# A minibinder against a MoaD/ThiS family protein

The target, a MoaD/ThiS family protein from Tetragenococcus halophilus, poses a problem of mixed chemistry. Its site is built mostly of strands and loops, where aromatic and aliphatic side chains lie among serines, a glutamine and charged groups. A helical binder has to cover the greasy parts without leaving their polar neighbours short of hydrogen-bond partners.

Target sequence: MQTKIKAFAYLGEKLNHEVIVDLPLKVTKVTVLEAIKQQFPQYKAEISECSVAINQSFIGKESYVMSDIAEIALIPPVSGG

Starting binder: MTEELRYMLRIFRNGVETGKGVEEALQLFQLLKFYVFRYIRNGEDVEDAREILKEAIALFREMIRKQQ

Predicted complex (target, then binder):
Amino acid sequence: MQTKIKAFAYLGEKLNHEVIVDLPLKVTKVTVLEAIKQQFPQYKAEISECSVAINQSFIGKESYVMSDIAEIALIPPVSGG
Amino acid sequence: MTEELRYMLRIFRNGVETGKGVEEALQLFQLLKFYVFRYIRNGEDVEDAREILKEAIALFREMIRKQQ
Repeated sequence: MQTKIKAFAYLGEKLNHEVIVDLPLKVTKVTVLEAIKQQFPQYKAEISECSVAINQSFIGKESYVMSDIAEIALIPPVSGG
Repeated sequence: MTEELRYMLRIFRNGVETGKGVEEALQLFQLLKFYVFRYIRNGEDVEDAREILKEAIALFREMIRKQQ
């Protein structure tokens, strides 16, 4: 299922601020990061360092069903820039 | 211009209020400071950037208080 992910800070500039990825019905931090890495393998290391927020809240080990997701954000660490 | 910072500030606030993702919230606070100082250094939206920083510092103090 195609989903928009907002990319922020220096990574937002590299990924052109929005990324459209195909996500499974069960969404986790790992599935989000892997989907973005598949589209942007040149930024694999940078994407691996990112935090993920779903519906404006950081996620850790939680899983979400796609129908509960309003927005997804990719937030890099302060480095790089 | 500062809409990206306000979005990140909202995520930071949610982390402080829920207590979920404290390590991520601490790193987001550093990112917020970095980009706020860029606006100020460049003379871009300085008053709005200072307001965002003030709010971020208040939230940081609240987060530290909750750790006790």

The structures and binding effects described here are all computed predictions, and experiments might show otherwise. Each candidate is made from the running best, and residues belong to the binder unless marked as the target's.

## The polar contacts

The first candidate is N14S/Y35F, and the bottom line is poorer predicted binding. Asn14, on helix 1, hydrogen-bonds to the backbone of target Gln56, which the shorter serine only grazes. On helix 2, Phe35 still rests against target Ala9 but lacks the tyrosine's bond to the backbone of target Tyr10. Phe34 also leaves target Val78. A new salt bridge from Arg38 to target Glu13 apparently does not cover these losses, and the starting design stays.

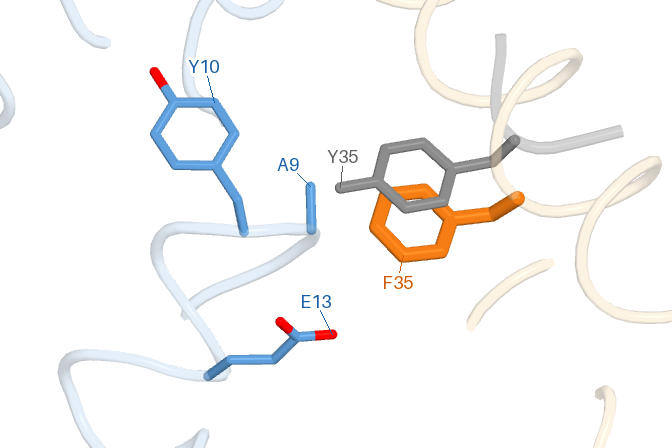
Y35F, with the old side chain in gray, the new one in orange, and target Ala9, Tyr10 and Glu13 in blue. Only one of the repeated predictions is pictured each time, with dashes for its possible hydrogen bonds; the text goes by what most predictions agree on, which may be fewer bonds.

One would expect the next candidate, E24D, to bind more tightly than the running best. Glu24, on helix 2, lies against target Ser51 and Phe58. Aspartate keeps those contacts and adds a hydrogen bond to the serine, probably because a chain shorter by one methylene places the carboxylate better. Asp24 is carried forward.

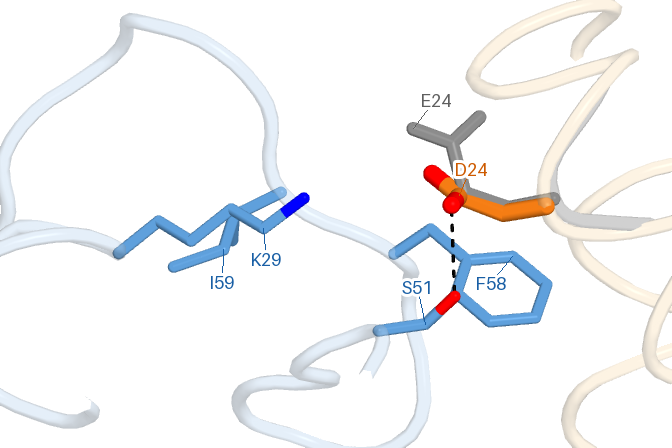
E24D beside target Lys29, Ser51, Phe58 and Ile59.

## The central patch and its flanks

It seems from the prediction that I11H is strongly unfavorable to binding. Ile11 reaches from helix 1 into a largely apolar patch formed by target Ala53, Gln56, Phe58 and Ile75. Histidine trades target Ala53 and Phe58 for target Phe8 and Ala73, and Tyr7 loses touch with target Gln56. A flat, polar ring is presumably a poor match here, and it is not kept.

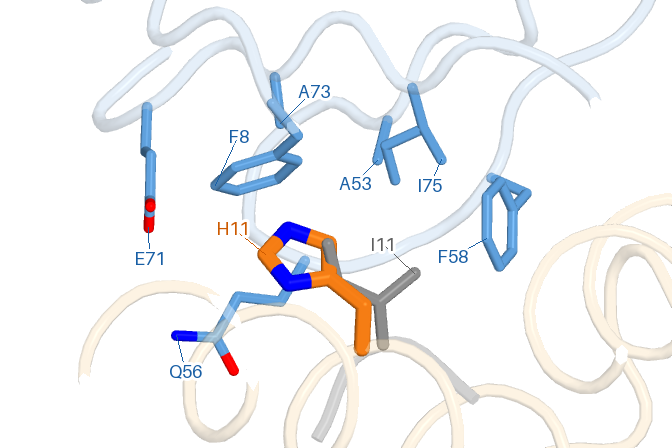
I11H among target Phe8, Ala53, Gln56, Phe58, Ala73 and Ile75.

Bottom line on Y7Q/I11S/L31P/F34I: far poorer predicted binding. In the running best, Tyr7 lies against target Phe8 and hydrogen-bonds to target Glu71, Ile11 fills the central patch, and Leu31 and Phe34 cover target Val78. The candidate cannot be placed reliably, so its contacts are unknown. Lost apolar surface and a proline within helix 2 are both plausible causes.

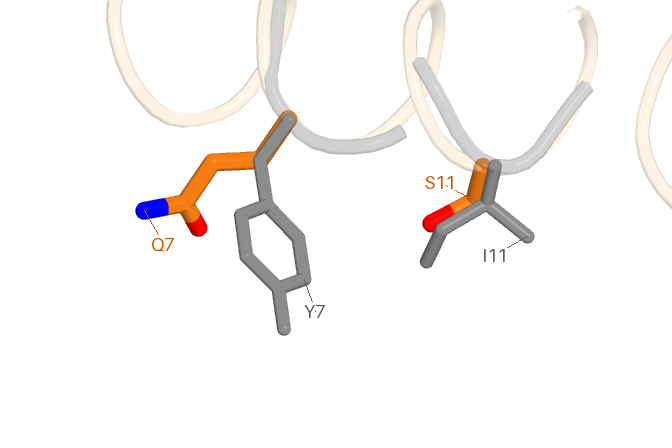
Y7Q and I11S, with the old binder laid onto the new pose.

One would expect I11Y/L31V/Y35M/R38E to bind much more weakly, and its position on the target is also uncertain. Tyrosine may crowd the patch that Ile11 occupies, valine has less reach than Leu31 toward target Ala9 and Val78, and methionine lacks the Tyr35 hydroxyl. Arg38 only brushes target Glu13, but a glutamate there could repel it. The running best stands.

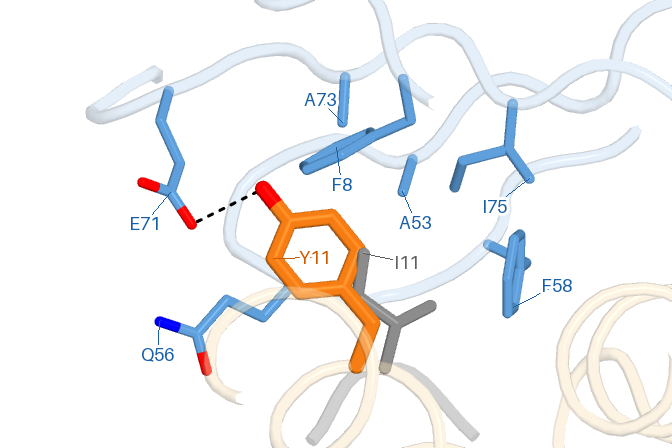
I11Y with target Phe8, Ala53, Gln56, Phe58 and Ile75.

E4R/Y7F/M8Q/D24N appears highly unfavorable when modelled, with no trustworthy pose to inspect. Glu4 and Met8 both lean on target Phe8, and the substitutions reverse the charge of one and make the other polar. Phe7 cannot make the tyrosine's hydrogen bond to target Glu71, and Asn24 removes the charge beside target Ser51. Any of these could contribute.

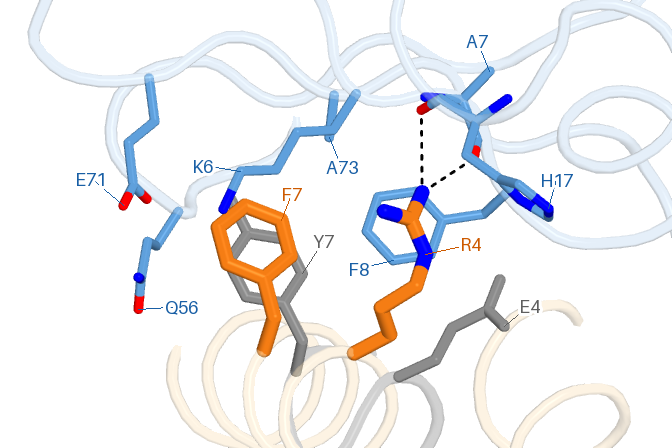
Y7F and E4R near target Lys6, Phe8, Gln56 and Glu71.

For E4M/I11T/D24V/L31V, the prediction comes down to much poorer binding. There is again no dependable pose, so we have only the old contacts to reason from. Valine cannot reproduce the Asp24 bond to target Ser51, and threonine brings a hydroxyl into the apolar patch. Glu4 and Leu31, which both meet target Ala9, are replaced as well.

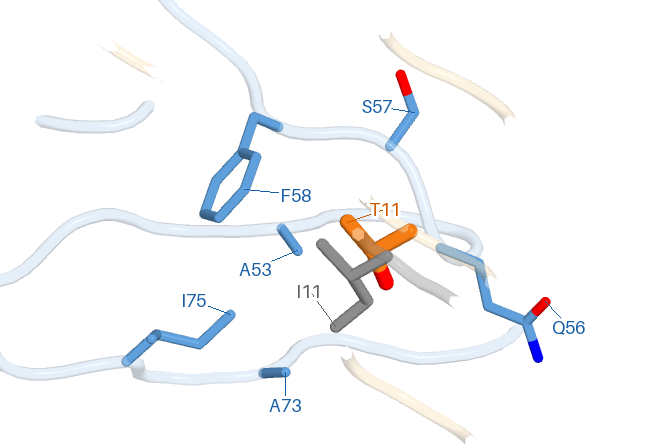
I11T with target Ala53, Gln56, Phe58 and Ile75.

Y7D/K20Q/D24L/F34I would be expected to hold the target far more weakly. Asp7 forms a salt bridge with target Lys6 but gives up target Gln56 and Glu71, and Leu24 keeps target Phe58 without bonding to target Ser51. Ile34 scarcely reaches target Val78, while position 20 in the loop loses its already faint touch on target Phe58. The lost hydrogen bonds and packing may outweigh contacts gained elsewhere, such as Leu31 on target Pro76. The running best still carries only E24D.

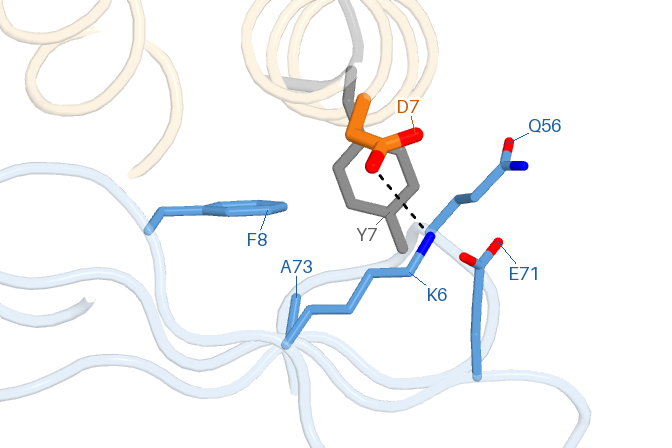
Y7D with target Lys6, Phe8, Gln56, Glu71 and Ala73.

## Helix 1 and the adjoining loop

R10T seems inconsequential for predicted binding. In this running best Arg10 only skims target Gln56, and threonine does the same, so little changes at the interface. Arginine stays.

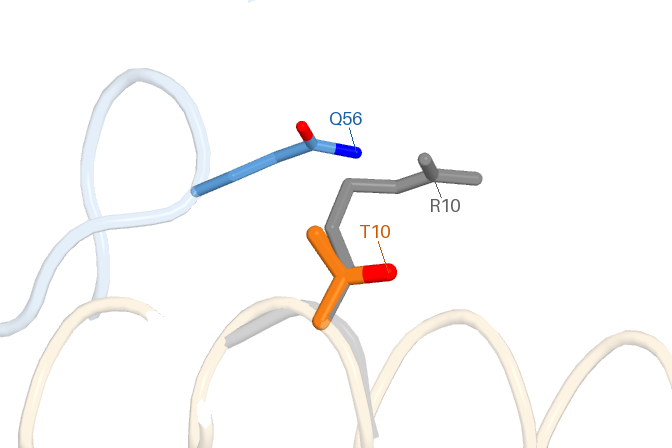
R10T next to target Gln56.

Bottom line on E4F: much poorer computed binding. Phenylalanine still sits against target Phe8, but the Glu4 hydrogen bond to the backbone of target Ala9 is gone. The position may prefer a polar, acidic side chain, although that bond alone hardly explains so large a drop. The substitution is discarded.

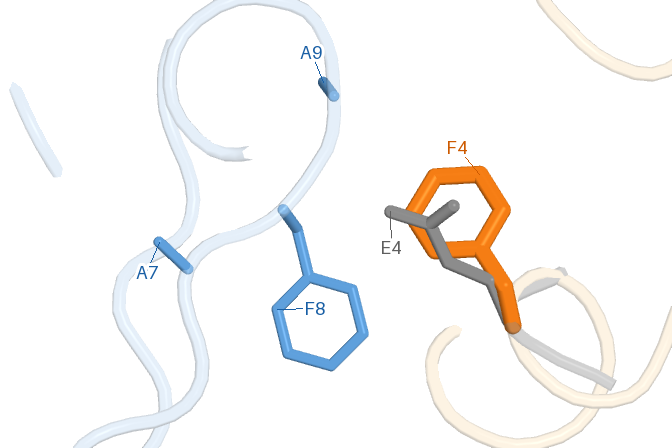
E4F beside target Ala7, Phe8 and Ala9.

One would expect G21H to bind more tightly than the running best. Gly21, in the loop after helix 1, has no side chain and hardly meets target Phe58. Histidine lies against target Phe58 and Ile59 and hydrogen-bonds to target Glu62. A ring with polar nitrogens seems well suited to a spot where apolar surface adjoins a carboxylate. His21 is carried forward.

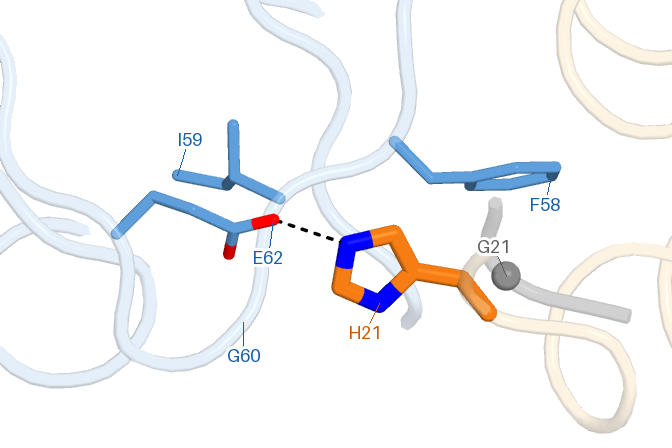
G21H with target Phe58, Ile59, Gly60 and Glu62.

E4D/I11V, modelled in the running best, appears favorable to binding. Asp4 keeps the contact with target Phe8 and adds a salt bridge to target Lys6, while Val11 touches the same target residues as isoleucine did. The salt bridge is a tempting explanation, but neither substitution is tested alone. Both are kept.

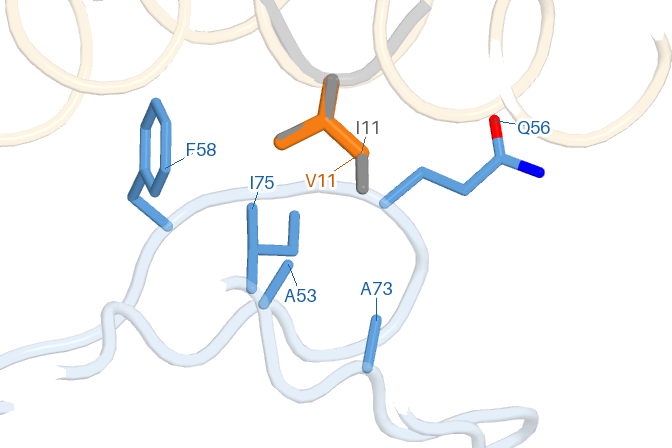
I11V against target Ala53, Gln56, Phe58, Ala73 and Ile75.

The predicted result for R10S/V11L/H21F/Y35Q is poorer binding. Ser10 preserves a hydrogen bond that Arg10 now makes to target Gln56, and Leu11 covers the central patch and extends to target Ser57. Phe21 keeps the histidine's packing but cannot bond to target Glu62, Gln35 misses the backbone of target Tyr10, and Tyr7 loses its bond to target Glu71. These polar losses may be responsible, despite a salt bridge gained between Arg38 and target Glu13. The set is dropped.

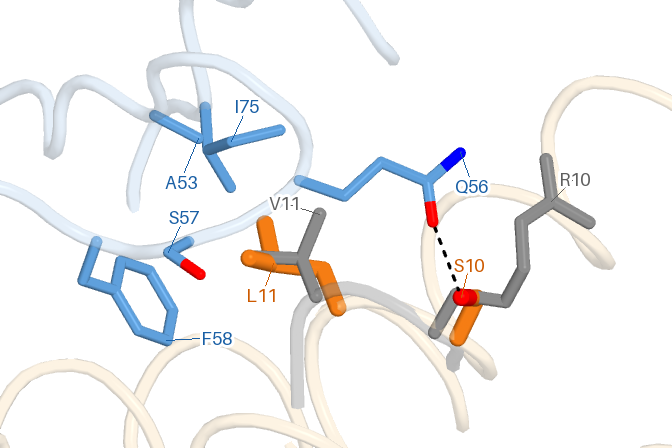
V11L and R10S with target Ala53, Gln56, Ser57, Phe58 and Ile75.

One would expect M8L to bind about as tightly as the running best. Leucine retains the methionine's contact with target Phe8 and reaches target Ile75, but Val11 lets go of that same residue. The packing looks redistributed with little net gain, and the running best is unchanged.

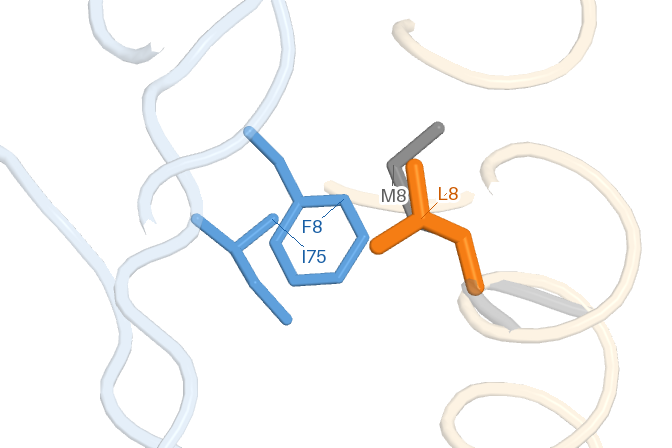
M8L with target Phe8 and Ile75.

## Helix 2 and the rim

It seems that V11Q/Q27I/L31F/Y35W is very unfavorable to predicted binding, and no reliable arrangement of the complex emerges. Glutamine puts an amide in the central patch, while isoleucine cannot make the Gln27 hydrogen bond to target Ser51. Bulkier side chains at 31 and 35 might also crowd target Ala9. The causes cannot be separated, and none of the set is kept.

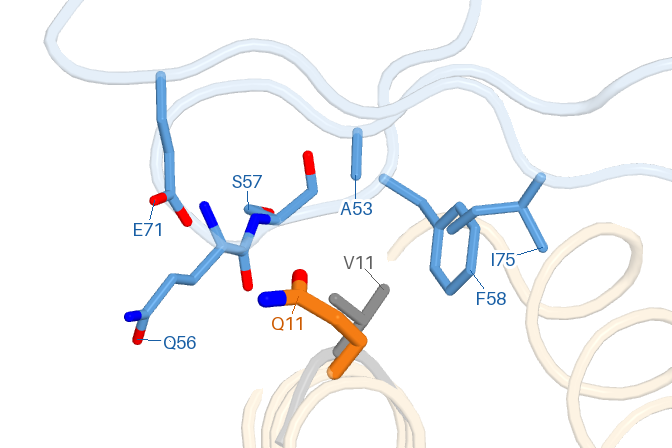
V11Q among target Ala53, Gln56, Phe58 and Ile75.

Bottom line on L28N/I52V: far poorer binding in the prediction. Leu28, on helix 2, rests on target Phe58. Asparagine still touches the ring, but an amide is probably a worse partner for it. Position 52, on helix 3, has no lasting target contact before or after, though it could matter to the binder's own fold. Both original residues stay.

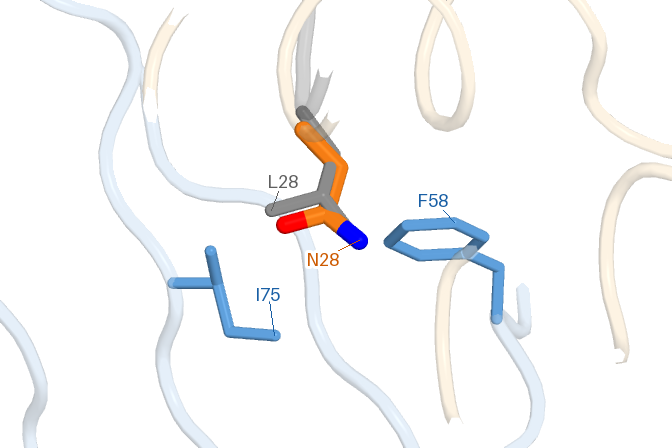
L28N beside target Phe58 and Ile75.

M8L/Q27S/Y35E/F37T would be expected to bind the target more tightly. Leu8 adds target Ile75, as it did when it made no difference alone. Ser27 gives up the bond to target Ser51 and most of the contact with target Pro77, Glu35 loses the bond to target Tyr10 and only grazes target Ala9, and position 37 stays off the interface. The contacts do not explain the improvement. All four substitutions are carried forward.

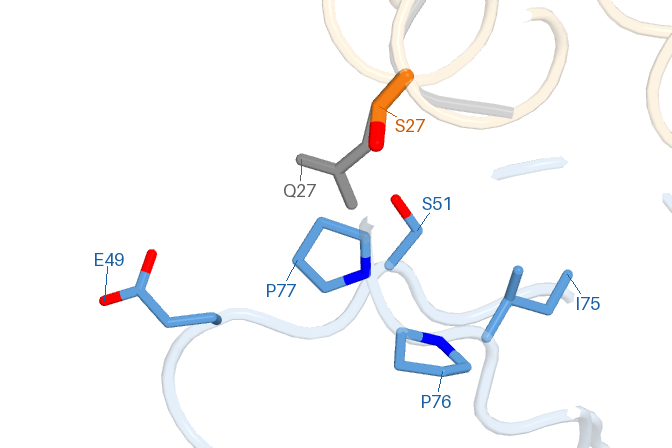
Q27S with target Glu49, Ser51, Ile75, Pro76 and Pro77.

R10V/N14D appears to matter little for modelled binding. Val10 replaces a hydrogen bond to target Gln56 with simple packing, and Asp14 bonds to target Ser57 in place of the backbone of target Gln56. His21 gains a bond to the backbone of target Phe58. The exchanges may roughly cancel, and the pair is not adopted.

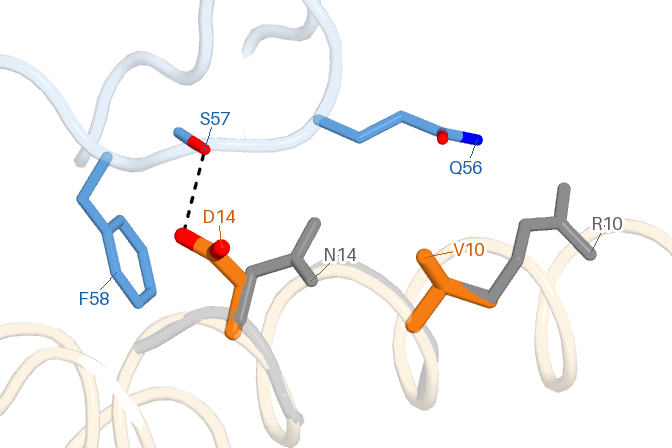
N14D and R10V near target Gln56, Ser57 and Phe58.

For Q30E, the bottom line is that predicted binding is essentially unaffected. Amide or acid, this helix 2 side chain makes only glancing contact with target Val78. Arg10 picks up some packing against target Gln56 without evident benefit, and Gln30 stays.

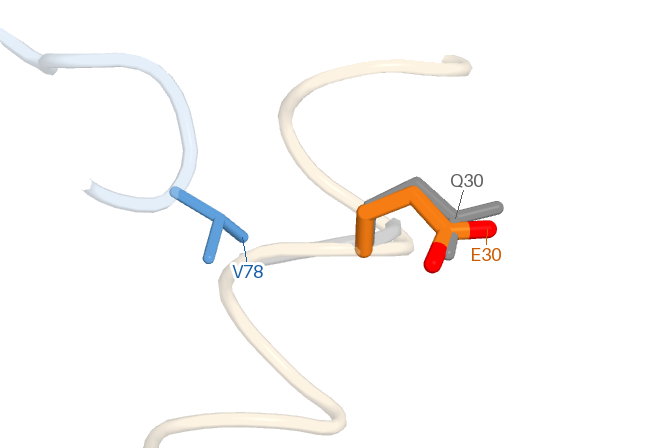
Q30E beside target Val78.

## The interface as a whole

The overall best is the candidate produced by M8L/Q27S/Y35E/F37T. It differs from the start by E4D/M8L/I11V/G21H/E24D/Q27S/Y35E/F37T and is predicted to bind far better, with a confidently modelled interface.

Final binder: MTEDLRYLLRVFRNGVETGKHVEDALSLFQLLKFEVTRYIRNGEDVEDAREILKEAIALFREMIRKQQ

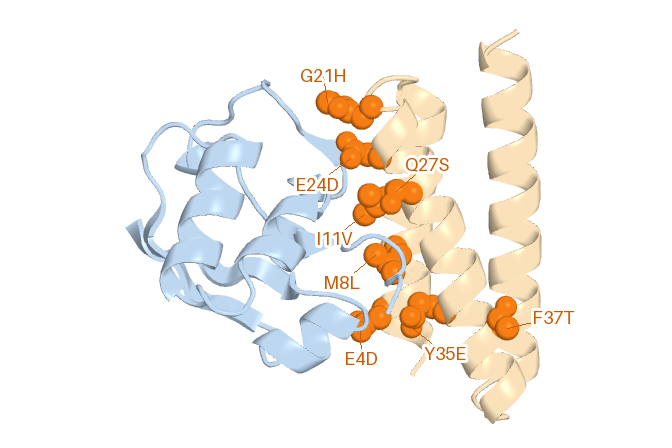
The final complex, with the target in pale blue, the binder in pale orange, and side chains that differ from the start as orange spheres.

The predictions favor an aliphatic centre: valine or isoleucine at 11 against target Ala53, Phe58 and Ile75, leucine at 28 on target Phe58, and leucine or methionine at 8 on target Phe8. Leu31 and Phe34 cover target Val78, though neither is tested alone.

Around that centre, they favor side chains that both pack and hydrogen-bond. The clearest cases are Asp24 with target Ser51 and His21 with target Glu62, while the support for Tyr7 with target Glu71 comes only from combined substitutions. An acidic residue seems to suit position 4, although the final model retains only its packing on target Phe8. Positions 10 and 30 look tolerant, and the original hydrogen bonds at 14, 27 and 35 can be spared in some combinations.

The predictions argue most directly against histidine at 11 and phenylalanine at 4. With less certainty, they also discourage other polar or aromatic residues at 11, a polar residue at 28, a proline in helix 2, and stripping the hydrogen-bonding groups from 7, 21 or 24.